A binder at this site on succinate dehydrogenase assembly factor 2, a mitochondrial protein of Schizosaccharomyces pombe, faces a mixed surface. Leucines and aromatic rings favor burial, while glutamates among them need polar partners once water is displaced. The binder here is a nanobody, and both chains are numbered sequentially. All structures and outcomes are computed predictions, untested by experiment.

Target: EHTKGDLKRVNRSYETRDAMLARLKYQSRKRGILETDLLLSNFAKDQIDKYPVSLLREYDQLLDEPDWDILYWCSGEREAPEKWKSSQVFKELSKYCRSQRNHTLRMPELF

Starting nanobody: QVQLVETGGGLVQPGGSLRLSCTASGFSISKYNMHWVRQAPGKGLEWLSSIRKFFGIISYADSVKGRFTISRDNAKNTLYLQMNSLQPDDTAVYFCARSEPERGFLEMDYWGQGTQVTVSS

The two are predicted to dock like this:
Amino acid sequence: EHTKGDLKRVNRSYETRDAMLARLKYQSRKRGILETDLLLSNFAKDQIDKYPVSLLREYDQLLDEPDWDILYWCSGEREAPEKWKSSQVFKELSKYCRSQRNHTLRMPELF
Amino acid sequence: QVQLVETGGGLVQPGGSLRLSCTASGFSISKYNMHWVRQAPGKGLEWLSSIRKFFGIISYADSVKGRFTISRDNAKNTLYLQMNSLQPDDTAVYFCARSEPERGFLEMDYWGQGTQVTVSS
Repeated sequence: EHTKGDLKRVNRSYETRDAMLARLKYQSRKRGILETDLLLSNFAKDQIDKYPVSLLREYDQLLDEPDWDILYWCSGEREAPEKWKSSQVFKELSKYCRSQRNHTLRMPELF
Repeated sequence: QVQLVETGGGLVQPGGSLRLSCTASGFSISKYNMHWVRQAPGKGLEWLSSIRKFFGIISYADSVKGRFTISRDNAKNTLYLQMNSLQPDDTAVYFCARSEPERGFLEMDYWGQGTQVTVSS
């Protein structure tokens, strides 16, 4: 059985890599803050297709953090928790965000 | 206290260019989302462009994309709008506005008085 409308409440032990990838791409577009809508959606489009499951799970955990925290940590205005300082996904996201500084971004097409 | 003052408006012929400036006081523009919005005669407000607090992410309305360029000079605490290829439909009062980084897109809390741009032969 599965719960309608709340993917975060579903036990994900049955989720395949391809299903996880699709879900994470969707969740990266639906943040509610313009910066994270644009930065996370483009990061997911550009960089997570080839992630092994371990890195996708790490990204999944990062997406559970409040978006304001993600932004403050990636910008360096607040020190990230030790959990994220050593995270490959967090380091790659932070580098990606810096590479997009002062860029015009668009929400990527799904296909 | 918090104040935004637009300058640079005026009369320009179709196809011409203008650069608007918005000087802020009482806060640092680098710590807020900054926006350009216009109001044409008899019409509502139209959002044009923003520079976001985080990473300076820039966005434009489709109506001005490719013709207008938003920028800022944090040392002068000044926001700019370079407007090229101006057409009569661009005639409006142009406002700069501020929004808190942690508020919704349309929750602008401080506005300038506006500067008139008129595009006419």

Initially, CDR2 makes most of the contacts. Its F54, F55 and I57 lie against the target's helices, while its backbone pairs with the target loop spanning N102 to L105. From CDR3, E102 reaches target W68 and Y72.

The first mutant, R52S/K53R/G104I, ranks better and becomes the running best. Serine at 52 replaces a salt bridge to target E35 with a hydrogen bond. R53 preserves the salt bridge to target E77, and both R53 and F55 gain backbone hydrogen bonds to E35. In CDR3, I104 only grazes target G32. A smaller residue at 52 may let CDR2 settle around the glutamate, although the edits are not tested separately.

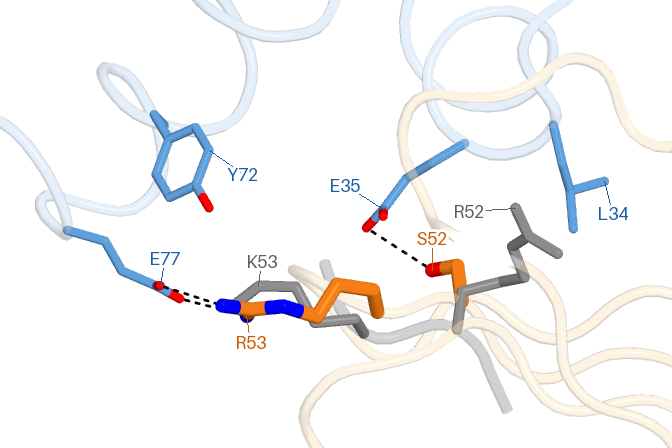
R52S and K53R near target L34, E35, Y72 and E77, with old side chains gray, new ones orange and target residues blue. Throughout, dashed lines are the polar contacts of just the one model drawn; the text counts only contacts that most of the models share.

With R53S, predicted affinity falls sharply. Serine hydrogen bonds to target E35 but gives up the salt bridge to E77, and binder F54 loses its backbone hydrogen bond to target R101. Binder K31 pairs with E77 instead, apparently a poor substitute for a long, positive side chain at 53.

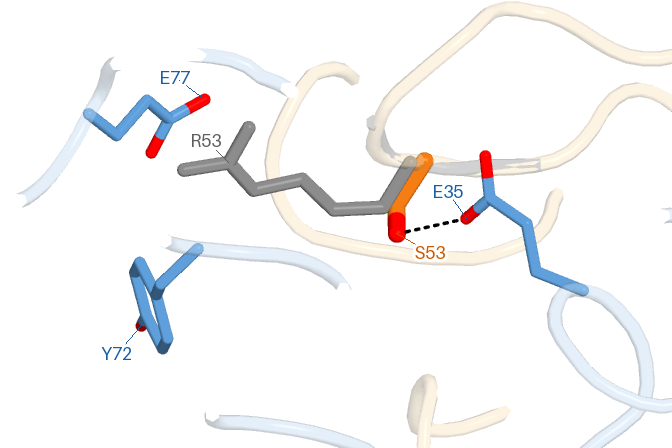
R53S beside target E35, Y72 and E77.

E102R/I104G is predicted to be neutral and is not kept. Arginine at 102 rests on target W68 as glutamate does, and position 104 skims target G32 either way. Tolerance of the charge reversal suggests that packing matters more than charge at 102, though the edits could offset each other.

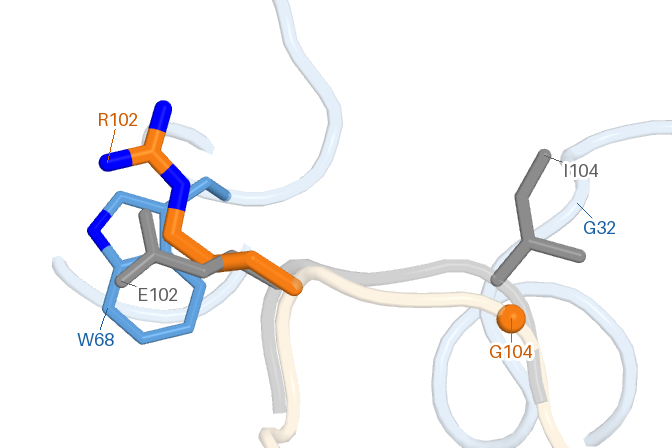
E102R and I104G with target G32 and W68.

I58M slightly improves predicted binding and is carried forward. This CDR2 position retains its backbone hydrogen bonds to target H103 and L105 and its contact with T104. The longer, more flexible methionine also lies against H103, which may explain the small gain.

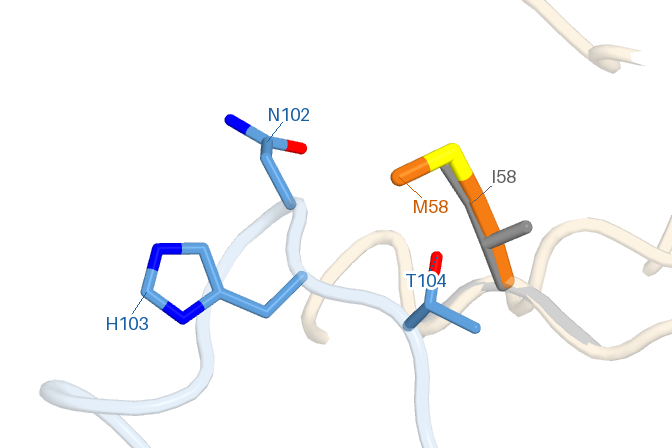
I58M alongside target N102, H103 and T104.

The mutant M58I/I104G ranks worse than the running best. Isoleucine gives up the packing against target H103, while glycine loosens the contact that I104 now makes with target G32. Binder N33 also leaves target L34, and binder D62 loses a salt bridge to target R106. Both reversions may contribute.

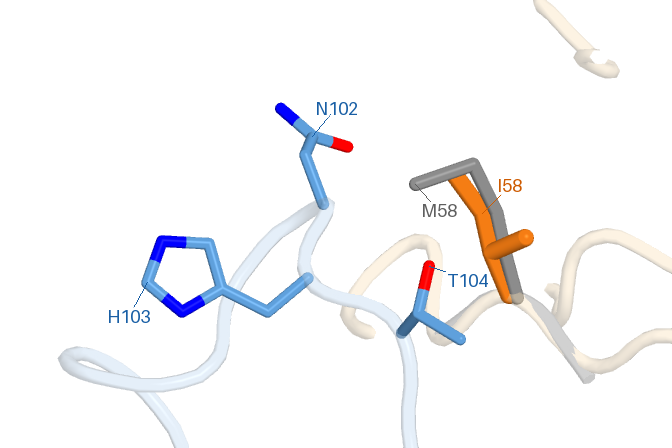
M58I alongside target N102, H103 and T104.

Predicted affinity rises with E102F/F105Y, and both edits join the running best. Where E102 packs only against target W68, F102 spans W68 and Y72. An aromatic ring plausibly suits this aromatic patch, and it is less costly to bury than a carboxylate. Position 105 still just brushes target G32, so F102 is the likelier cause, though it is not isolated.

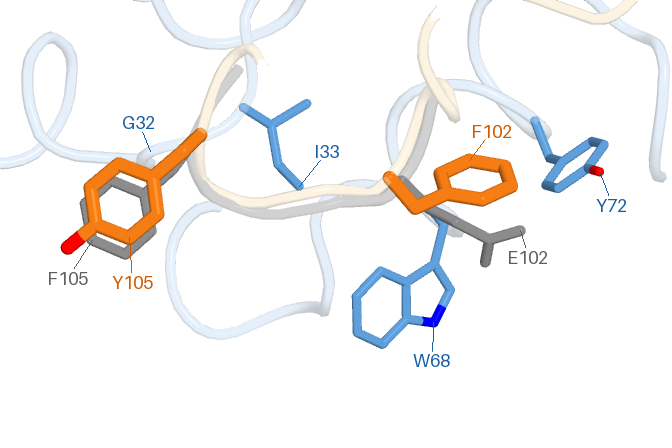
E102F and F105Y near target G32, I33, W68 and Y72.

S52R/M58I/I104G is predicted to be strongly deleterious. R52 recovers its salt bridge to target E35, but R53 loses its backbone hydrogen bond to that glutamate, and F54 parts from target E77. The other edits reduce packing against target H103 and G32. A new salt bridge need not be a net gain when neighboring contacts suffer.

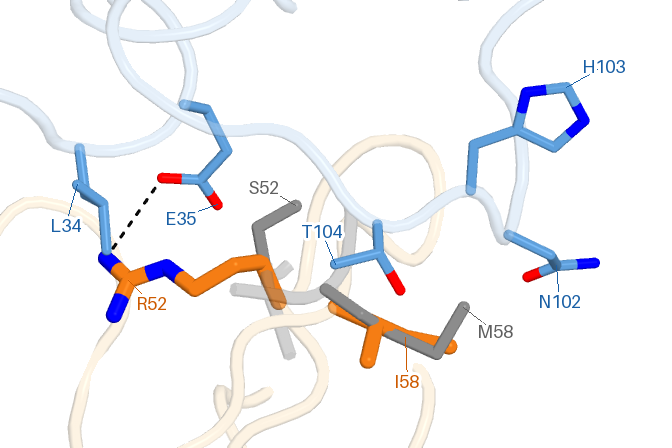
S52R and M58I with target L34, E35, N102, H103 and T104.

For F54N/F102T, predicted binding is greatly reduced. N54 keeps the backbone hydrogen bonds and adds a hydrogen bond to target E35, yet loses the ring's contacts with target L71, Y72 and E77. T102 still meets target W68 but not Y72. Both edits thus withdraw a ring from Y72, and small polar groups probably cannot replace that buried surface.

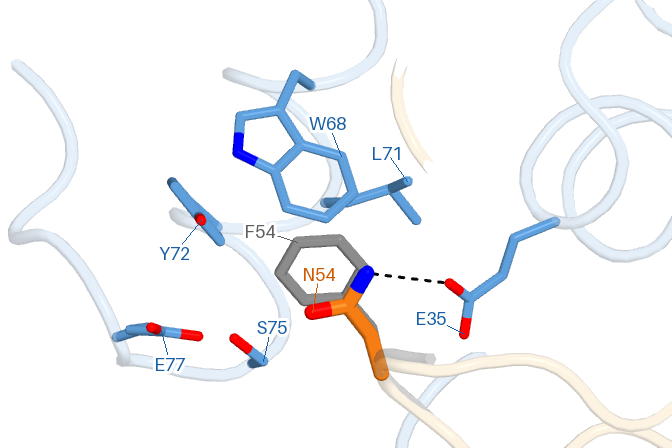
F54N among target E35, W68, L71, Y72 and E77.

R53G/M58I/E100S ranks far worse. Glycine at 53 forfeits both the salt bridge to target E77 and the backbone hydrogen bond to E35, while I58 no longer packs against target H103. Binder position 100 has no lasting contact in either form. Given the effect of R53S alone, removing the arginine is probably the main cost.

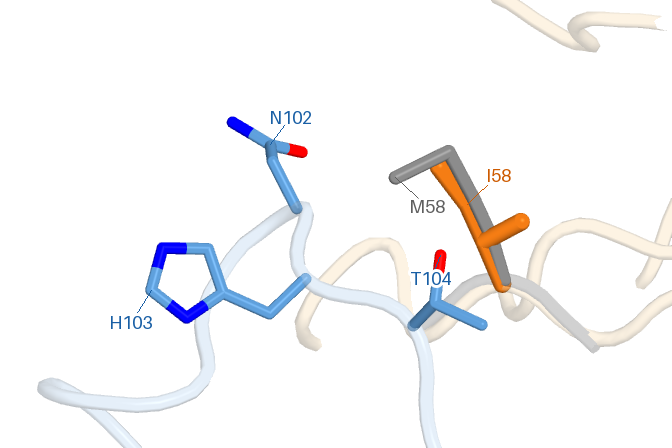
M58I next to target N102, H103 and T104.

The predicted effect of I57T/R103K is probably negative, and the running best stands. I57 nestles among target L38, L39, Q100 and L105, whereas the smaller, more polar threonine reaches only L38 and L105. Binder position 103 stays at the fringe of target G32 and I33, but nearby I104 and L106 lose their packing. Poorer filling of the leucine-rich patch is one plausible explanation.

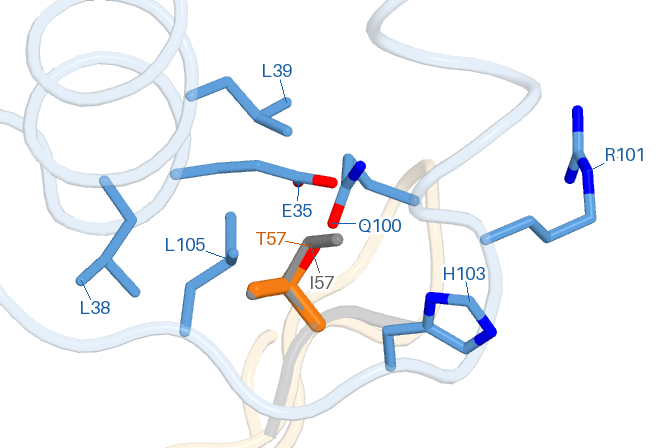
I57T among target L38, L39, Q100 and L105.

Predicted affinity falls steeply for R53G/P101L/I104G. G53 again lacks the arginine's bonds to target E35 and E77. Leucine at 101, like proline, hardly reaches target I33, and G104 makes only faint contact with target G32. The result fits a need for R53, although the CDR3 edits may add to the loss.

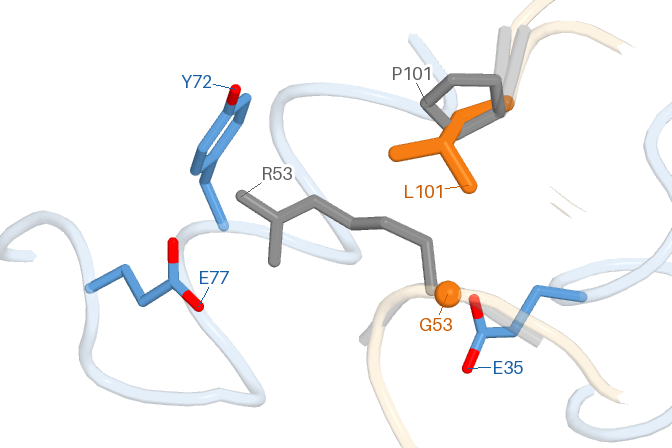
R53G and P101L with target E35, Y72 and E77.

I57M/R103V/Y105M has a large negative predicted effect. M57 keeps isoleucine's partners and adds target E35, while V103 remains peripheral. M105 gains a backbone hydrogen bond to target G32 and packing against L34 and D37. These gains do not explain the outcome. The cost may lie elsewhere, since binder F55 loses target L71 and R98, and binder I104 loses its packing against G32.

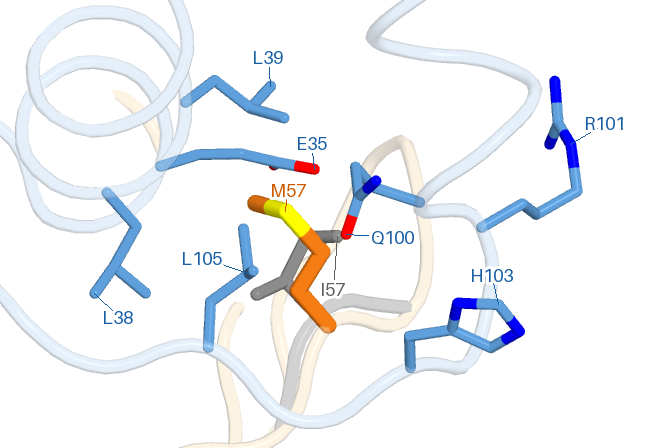
I57M among target E35, L38, L39, Q100 and L105.

With F54W/I57Q/F102I, predicted binding is much reduced. The mutant cannot be placed reliably on the target, so its contacts are unknown. On chemical grounds, tryptophan might crowd the space by target L71 and Y72, glutamine brings a polar amide to the leucine patch, and isoleucine removes the ring beside target W68.

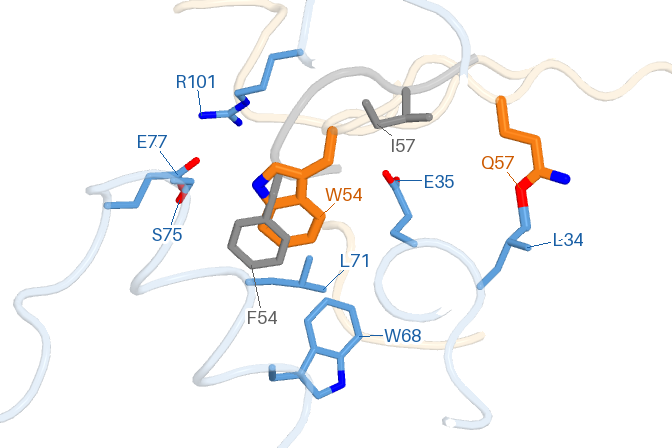
F54W and I57Q with target E35, W68, L71, E77 and R101.

S52R/I104G ranks far worse than the running best. R52 again forms a salt bridge to target E35 while R53 loses its backbone bond there, and G104 leaves target G32. M58 is retained, so a large loss does not require M58I. Because I104G also occurs in a neutral mutant, the bulk of arginine at 52 is the stronger suspect.

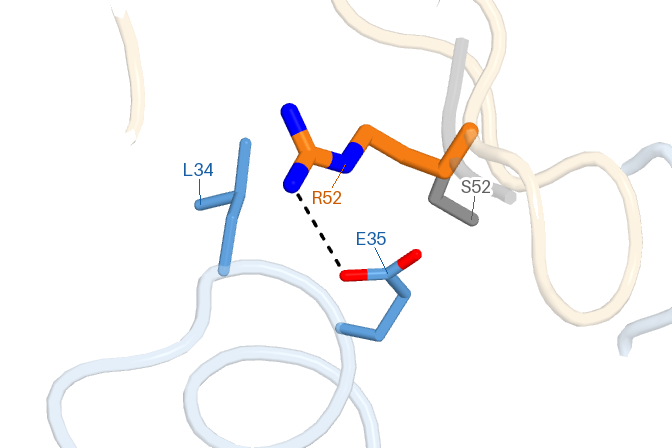
S52R beside target L34 and E35.

R53Y/F55H/I57W is predicted to be highly deleterious. No dependable binding geometry emerges, leaving only the old contacts to reason from. Tyrosine lacks the charge that pairs with target E77, histidine is more polar than the ring lying against target L39, L71, C74 and C97, and tryptophan may be too large for position 57.

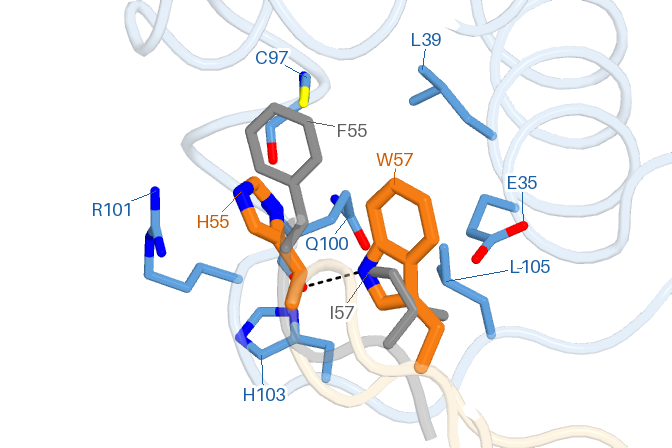
F55H and I57W near target L39, C97, Q100, R101 and L105.

The best design overall carries R52S/K53R/I58M/E102F/G104I/F105Y. It ranks far better than the starting nanobody, and its interface is predicted with confidence.

Its sequence is: QVQLVETGGGLVQPGGSLRLSCTASGFSISKYNMHWVRQAPGKGLEWLSSISRFFGIMSYADSVKGRFTISRDNAKNTLYLQMNSLQPDDTAVYFCARSEPFRIYLEMDYWGQGTQVTVSS

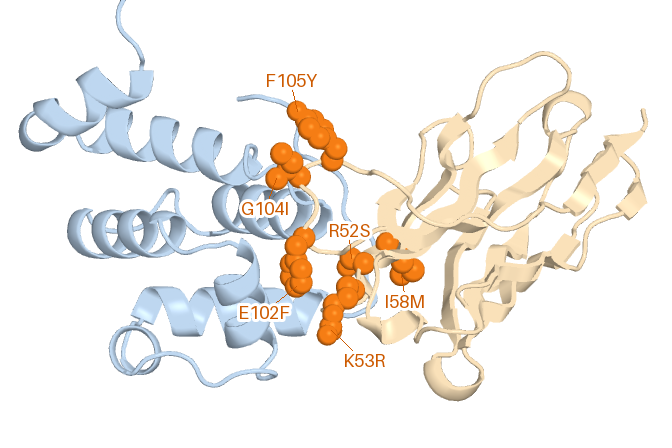
The final complex, with the target pale blue, the binder pale orange and side chains that differ from the start as orange spheres.

The predictions favor a binder whose CDR2 carries the interface. A small polar serine at 52 accompanies backbone hydrogen bonding around target E35, and arginine at 53 pairs with target E77. Phenylalanines at 54 and 55 and isoleucine at 57 cover the hydrophobic surface, while methionine at 58 offers a slight advantage along the target loop. In CDR3, the favored design places an aromatic ring at 102 against target W68 and Y72 and, on weaker evidence, isoleucine at 104 against target G32.

The clearest change to avoid is loss of the positive side chain at 53. Mutants with combined edits also argue against arginine at 52, small polar residues at 54 and 102, and larger or more polar replacements for the hydrophobic residues at 54, 55 and 57.